# Mutating a nanobody against a Rieske domain protein

One glutamate stands out in this site: an acidic side chain on a strand, directly ahead of an arginine and a lysine. Around it lie a small hydrophobic loop, a lysine-rich stretch and a few more acidic residues. The target is a Rieske domain-containing protein from Pseudomonadota, possibly just one domain of it, and the binder is a 126-residue nanobody (VHH).

Target sequence: MAIHDAGKADELAIGERKLLKLNGEKILLFRLESGYHAVQANCTHLMMPLKKGKLLDGKTLQCPIHRAEFDVASGEVIKWANFPPGIQALNIVRKEKCLKTYAVSVEDGQLSVEV

Starting nanobody: QVQLQESGGGLVQPGGSLRLSCAASGFSPDDLGLYWVRQAPEKGLEWVSTIELHDGYTYYKDSVKGRFTVSRDNAKNTLYLQMNSLKPEDAAQYYCAKRPDDDGEYYYAGLDNLYRGQGTQVTVSS

Predicted starting complex, target first:
């Protein structure tokens, strides 16, 4: 486990995200009302980028391609891939998988991420 | 091309109210949110509030919660900031803003990396 500098806490507005590459991993860091959270930057369905995904109700990240939904804080699947209609046939072999999450800490206005 | 133009600033007494407007057009499908940010003289930019474009979910800086309300009139492409119970520390140039279109880079997000209009001045004095 290694701690990486992830920038200043106040550089993000609440509801925002930024994309990081730490120890070879692409990570989305979010600032939510509940705090800072980090998840893998690619959807677990077909590894499509999540960085342009909508943030629903301030907490749920929707993949922009196949509309799988994940709780940002926990990485848990809220809704699996469901777009375009018919994609569900692939879900027999592409089963639900949570996003990998990363511990985030804030100290003196500085963000750190454990990878 | 995104166009953002703020209006509605002015001089008010402490405890007064103002409603700021932002005429906002030219969004791409990738745009996620609109922001109000402010800058007092000789200070850095400070985030005030956010509204998510797709569902209208809102966030506020703690010091303005309960006093400020952000809203959007989609028919008029206008973002509003209703500011009540204004305090001297609220005096600032106010901007509506969005993140620039993302081209896939790993970059510093900072408030100074926002696309914003020219701003509108709010002055609070007795």
């Amino acid at each position: 486990m290694a701690i990486h500098d992830a920038g200043k806490a106040d550089e993000l507005a609440i509801g925002e995200r930024k994309l990081l590459k730490l120890n070879g991993e692409k990570i989305l860091l979010f600032r939510l009302e509940s705090g800072y959270h980090a998840v893998q930057a690619n959807c677990t369905h077909l590894m499509m980028p999540l960085k342009k995904g909508k943030l629903l109700d301030g907490k749920t990240l929707q993949c922009p391609i196949h509309r799988a939904e994940f709780d940002v804080a926990s990485g848990e699947v809220i809704k699996w891939a469901n777009f375009p209609p018919g994609i569900q046939a692939l879900n027999i072999v592409r089963k639900e998988k949570c996003l990998k999450t990363y511990a985030v800490s804030v100290e003196d206005g500085q963000l750190s991420v454990e990878v | 091309q995104v166009q953002l133009q703020e209006s509605g600033g002015g001089l008010v007494q402490p405890g007064g109210s103002l409603r700021l407007s932002c005429a906002a057009s030219g969004f791409s499908p990738d745009d996620l949110g609109l922001y109000w940010v402010r800058q007092a003289p000789e200070k850095g930019l400070e985030w005030v509030s956010t509204i998510e474009l797709h569902d209208g979910y809102t966030y506020y800086k703690d010091s303005v919660k309960g006093r400020f309300t952000v809203s959007r009139d989609n028919a008029k492409n206008t973002l509003y900031l209703q500011m009540n119970s204004l305090k001297p520390e609220d005096a600032a140039q106010y901007y509506c803003a969005k993140r620039p279109d993302d081209d896939g880079e790993y970059y510093y997000a900072g408030l100074d990396n926002l696309y914003r209009g020219q701003g509108t001045q709010v002055t609070v004095s007795s």

The structures and binding effects described here all come from computational prediction, so treat them as plausible estimates and not as measurements. Numbering runs sequentially along each chain and follows no antibody scheme. Target residues are always labelled as such, and all others belong to the nanobody. Each step mutates the template, meaning the best design so far.

In the starting model, Y35 hydrogen bonds to that glutamate, target E16, and R99 forms a salt bridge with it. Framework W47 rests against target A13 and I14, while CDR2 lies along the stretch from target K54 to G58. D30 and D102 pair with target K52 and K51, respectively.

## Step 1: Y107W

Once Y107W is introduced, the nanobody is predicted to bind neither more tightly nor more weakly. Y107, in CDR3, has no stable partner, whereas the larger tryptophan reaches target K51 and K52. Meanwhile, R99 moves its hydrogen bond from the backbone of target E11 to that of target R17, which brings two positive charges close together. The gains and costs may cancel, and the template stays as it is.

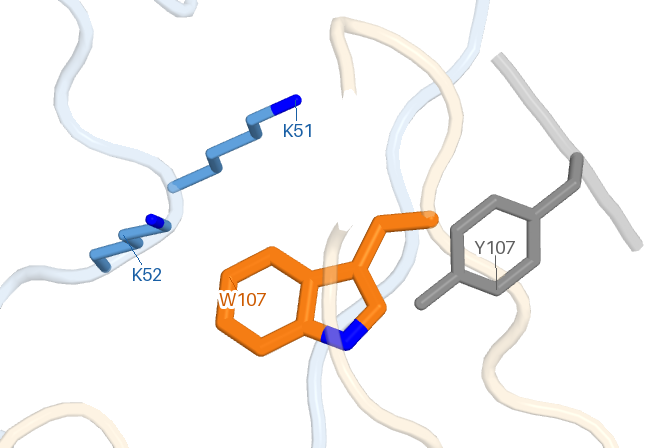
Y107W beside target K51 and K52, with the old side chain in gray, the new one in orange and target residues in blue. In every panel, a dashed line is a polar contact in that particular model; the discussion ignores those that don't recur across predictions.

## Step 2: Y57D

Predicted affinity with Y57D is severely compromised. In CDR2, Y57 hydrogen bonds to target E33 and leans against target D57 and G58, but the mutant cannot be placed reliably on the target. Aspartate removes the ring and would put a negative charge near two acidic side chains, which is a likely reason. The template keeps Y57.

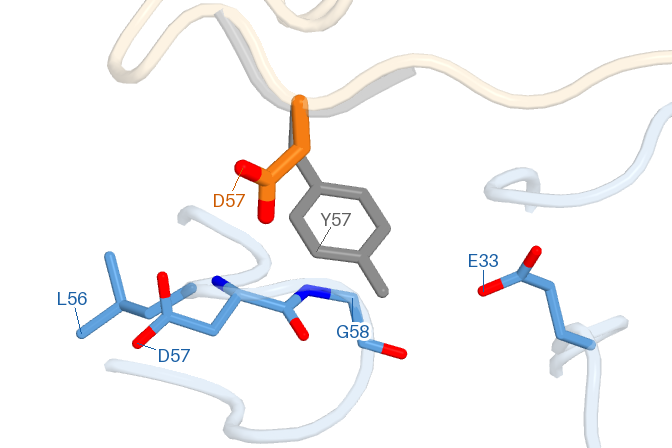
Y57D laid onto the earlier pose, with target E33, L56, D57 and G58.

## Step 3: H54V and Y59R

The H54V and Y59R substitutions sharply reduce modelled affinity. H54 touches target K54 and L55 and hydrogen bonds to the latter's backbone, while Y59 covers target I14, G15, E33 and G58. With both CDR2 residues replaced, no dependable binding mode emerges. Valine cannot make a side-chain hydrogen bond, and arginine is probably a poor substitute for a flat ring, but the blame cannot be divided between them. Both are dropped.

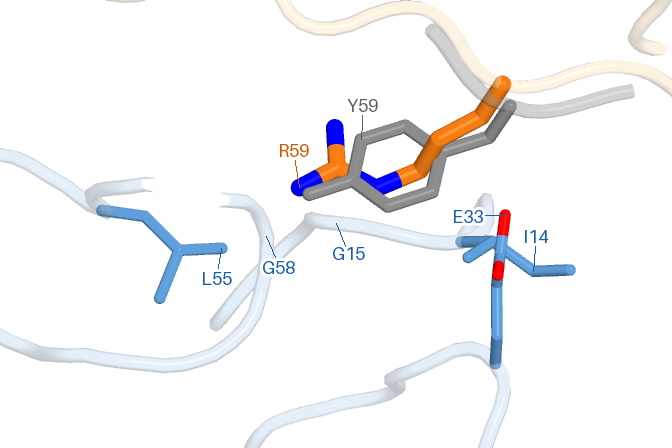
Y59R with target I14, G15, E33, L55 and G58.

## Step 4: E52T and R99K

With E52T and R99K in place, the nanobody is expected to be a weaker binder. E52 in CDR2 only grazes target G15 and L55. R99 in CDR3 holds both the target E16 side chain and the target E11 backbone. Lysine keeps the charge but lacks arginine's spread of hydrogen bond donors, which could matter here. The mutant's placement is too uncertain to confirm that, and E52T may also contribute. Neither is kept.

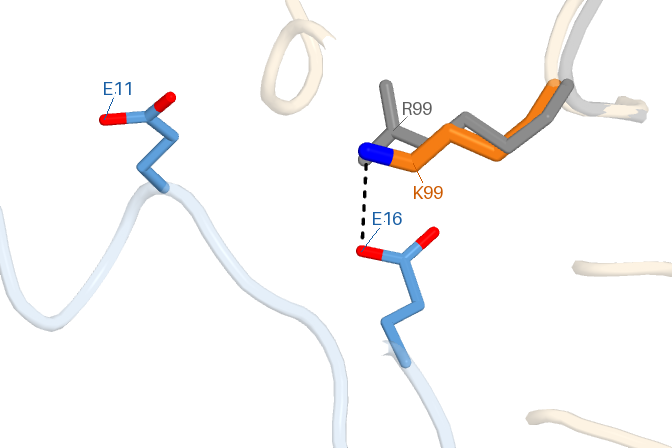
R99K with target E11 and E16.

## Step 5: Y57N and Y59R

For Y57N with Y59R, computed affinity falls a long way. The two tyrosines normally span the target surface from I14 and G15 across to E33, D57 and G58, and without them there is no convincing complex. Together with steps 2 and 3, this suggests that the patch prefers aromatic rings, which can lie close over glycines, although neither mutation is tested alone. The template is unchanged.

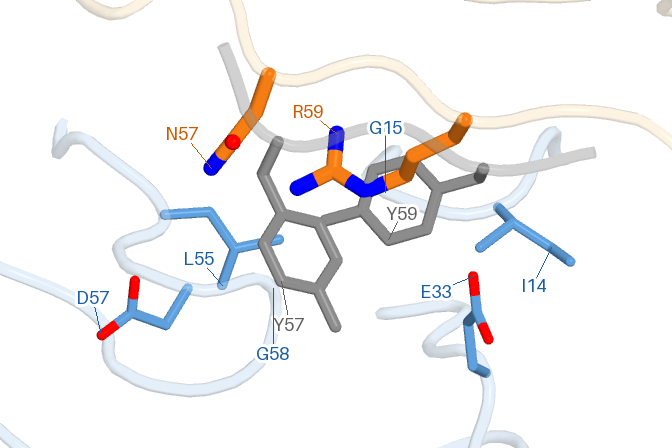
Y57N and Y59R with target I14, G15, E33, L55, D57 and G58.

## Step 6: D102T

The D102T substitution is about neutral for predicted affinity. This CDR3 aspartate forms a salt bridge with target K51, whereas threonine merely brushes target K51 and K52. The bridge therefore seems to be worth little overall, perhaps because pairing the charges barely repays the cost of stripping water from them. D102T is not carried forward.

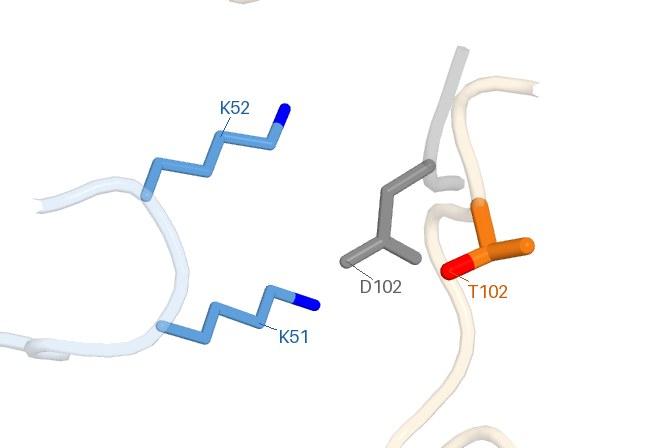
D102T with target K51 and K52.

## Step 7: D102Q and Y106E

Once D102Q and Y106E are introduced, the nanobody becomes a tighter binder in the prediction. Q102 gives up the bridge to target K51 and finds no lasting replacement. Position 106, also in CDR3, has no steady partner before or after. Elsewhere, Y107 gains contact with target L19, H54 loses its packing against target L55, and R99 loses its bond to the target E11 backbone.

These contacts do not clearly explain the gain. The loop may settle differently, or E106 may suit the nearby target lysines. Both mutations enter the template.

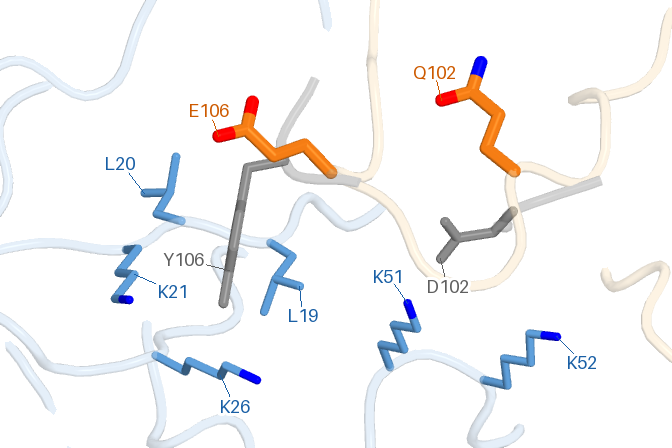
D102Q and Y106E with target L19, L20, K21, K26, K51 and K52.

## Step 8: D30Y and A109Y

Expected affinity with D30Y and A109Y is essentially unaltered. In CDR1, Y30 exchanges a salt bridge with target K52 for packing against the same lysine. In CDR3, A109 already touches target E11 and L12, and tyrosine adds target K18 and a hydrogen bond to the target L19 backbone. Among other shifts, Y57 loses its bond to target E33, which may offset the additions. Neither mutation is retained.

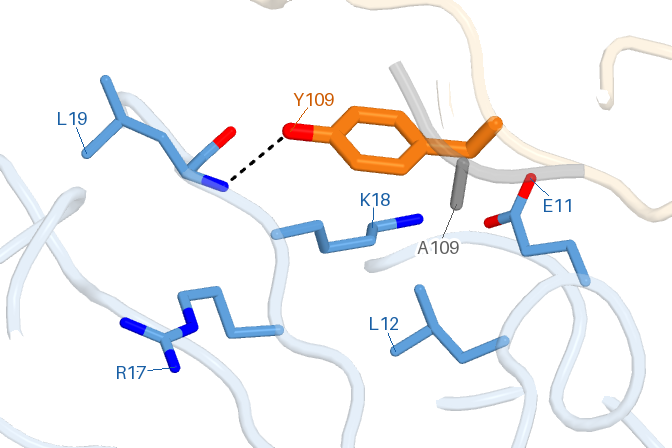
A109Y with target E11, L12, R17, K18 and L19.

## Step 9: D30I and G104A

Together, D30I and G104A reduce predicted affinity. Isoleucine cannot keep the salt bridge and only skims target K52. Position 104 in CDR3 stays in marginal contact with target K51. Y35 also slips away from target A13, and a backbone hydrogen bond between G110 and target E11 disappears.

Since step 8 loses the same bridge without a net penalty, charge may not be the whole story. Isoleucine may fit poorly, or alanine may restrict a loop that needs glycine's flexibility. Both are discarded.

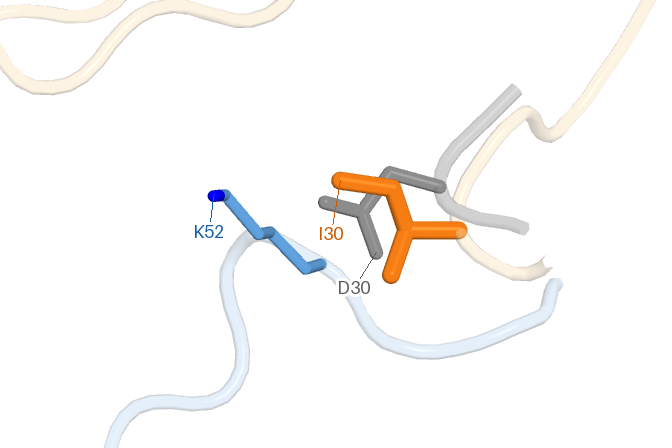
D30I with target K52.

## Step 10: L32N and Y107W

With L32N and Y107W, the nanobody is modelled as a tighter binder. L32 in CDR1 lightly touches target R17 and K52 through K54, while asparagine makes no persistent contact. In this template, Y107 already lies against target R17, K18, L19 and K51. Tryptophan keeps those contacts, adds target K52 and hydrogen bonds to the target R17 backbone. The losses include the salt bridge from D30 to target K52.

An indole suits this spot, offering a broad face to long basic side chains and an NH to the backbone. Still, Y107W alone is neutral in step 1, so the gain may depend on L32N or on the CDR3 mutations from step 7. Both new mutations join the template.

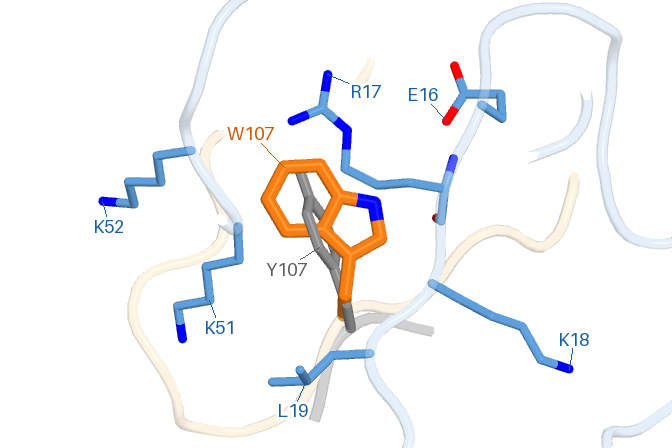
Y107W with target E16, R17, K18, L19, K51 and K52.

## Step 11: G33A and Q102D

Computed affinity with G33A and Q102D is badly compromised. G33 in CDR1 has no regular target contact, and Q102 only just reaches target K52, yet the mutant has no trustworthy docked position. The contacts do not explain so large a loss. Either mutation could disturb the shape of its loop, and neither is adopted.

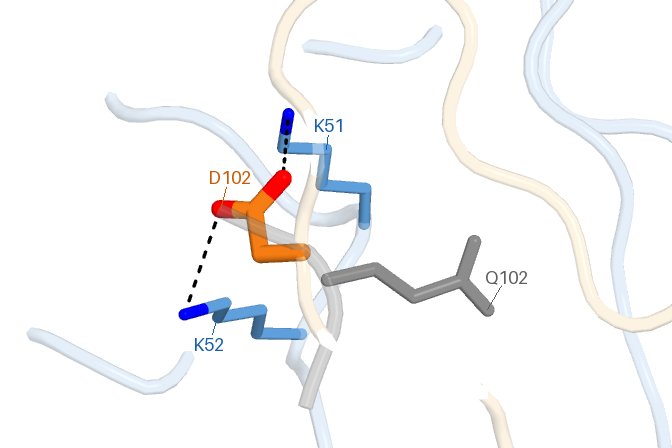
Q102D with target K51 and K52.

## Step 12: Q102D and D112S

The Q102D and D112S substitutions greatly reduce expected affinity. D102 regains the salt bridge with target K51 and adds a backbone hydrogen bond with target K52. Position 112 in CDR3 has no stable target contact either way. However, W107 loses its bond to the target R17 backbone, so one reading is that the restored bridge draws CDR3 out of a better arrangement. The template stands.

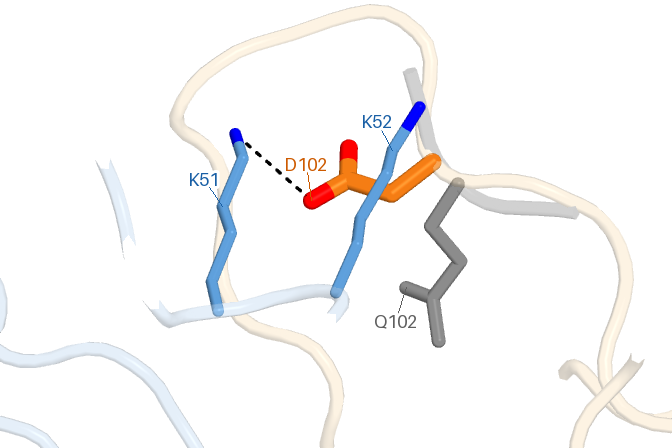
Q102D shown against target K51 and K52.

## Step 13: D112S

Once D112S is introduced alone, predicted binding is neither tighter nor weaker. Neither aspartate nor serine engages the target, and the mutation is not kept. This points to Q102D as the main cause of the loss in step 12. Because aspartate and threonine perform alike in step 6, the penalty probably depends on the mutations acquired since.

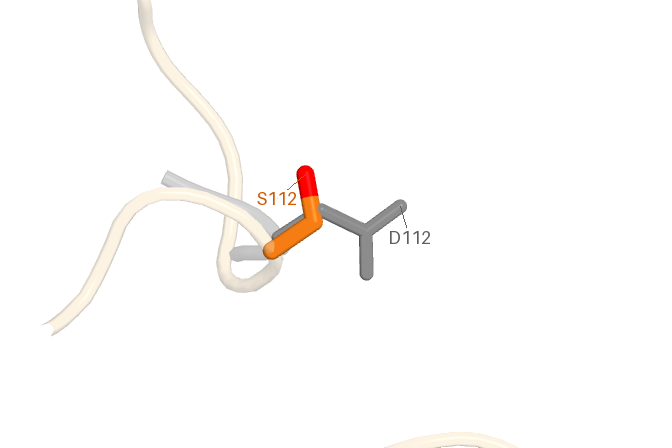
D112S, with no target residue close enough to draw.

## Step 14: E52M

Modelled affinity with E52M is compromised. Glutamate grazes target G15, and methionine adds only a glancing contact with target L55. Around it, Y35, T50 and Y59 pick up contacts, but Y57 loses its hydrogen bond to target E33 and W107 loses its bond to the target R17 backbone. Methionine may nudge the interface into a less favorable fit, so E52 stays.

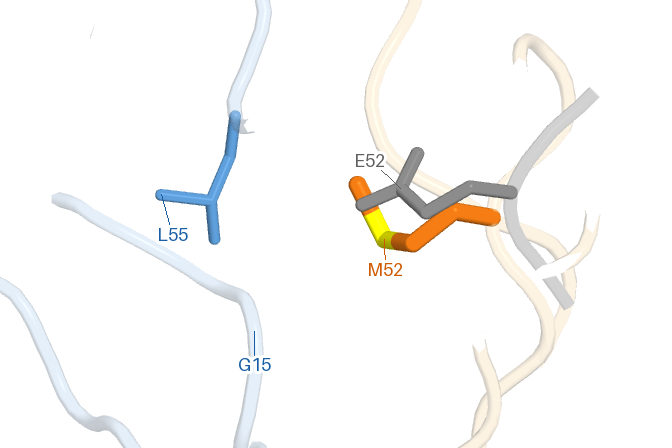
E52M with target G15 and L55.

## Step 15: Y35R

The Y35R substitution enhances predicted affinity. In CDR1, Y35 touches target E16 and hydrogen bonds to it. Arginine replaces that with a salt bridge, joining R99 at the same carboxylate, and E106 gains a backbone hydrogen bond with target K51. Better charge pairing at the glutamate is the likely explanation, and Y35R goes into the template.

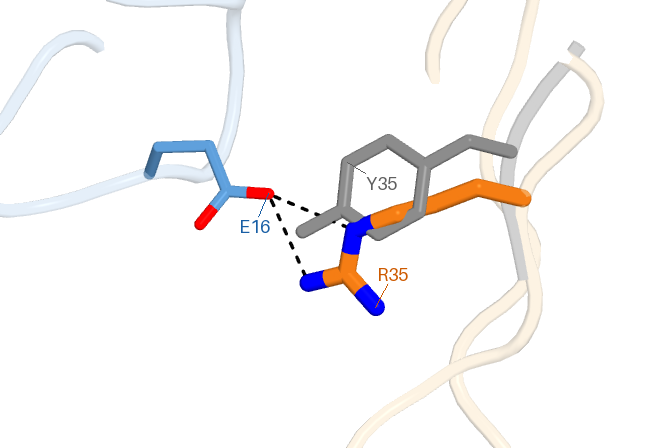
Y35R with target E16.

## The result: L32N, Y35R, D102Q, Y106E and Y107W

The best design is the one from step 15. It is predicted to bind far better than the starting nanobody, and its interface is modelled with confidence.

Final nanobody: QVQLQESGGGLVQPGGSLRLSCAASGFSPDDNGLRWVRQAPEKGLEWVSTIELHDGYTYYKDSVKGRFTVSRDNAKNTLYLQMNSLKPEDAAQYYCAKRPDQDGEEWYAGLDNLYRGQGTQVTVSS

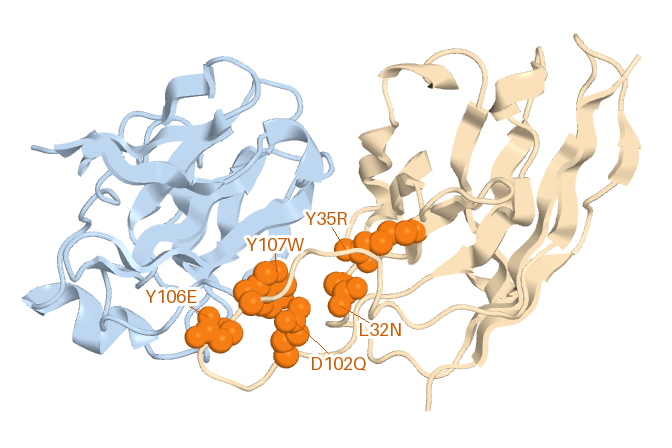
The whole final complex, with the target in pale blue, the nanobody in pale orange and the side chains that differ from the start as orange spheres.

## What this target wants from a binder

The predictions favor positive charge at target E16, supplied by arginines at 35 and 99. Beside it, they favor aromatic cover: W47 over target A13 and I14, Y59 over target I14, G15 and G58, and Y57 bonded to target E33. H54 and D55 add polar side chains that bond to the backbone of target L55 and D57.

Toward the target's basic residues, the favored design presents an acidic CDR3 with a large aromatic. D103 pairs with target K52 and E105 with target K26, while W107 lies against target R17, K51 and K52. From CDR1, D30 pairs with target K54. N32 and E106 belong to the favored combination, though their separate contributions are unknown.

The predictions argue against replacing the CDR2 tyrosines with charged or small polar residues, putting methionine at 52, or returning aspartate to 102 in the remodelled loop. H54V, R99K, D30I, G104A and G33A appear only in losing pairs, so they remain suspects. An added salt bridge can accompany either a predicted gain or a predicted loss here, so check whether the hydrogen bonds from Y57 and W107 survive it.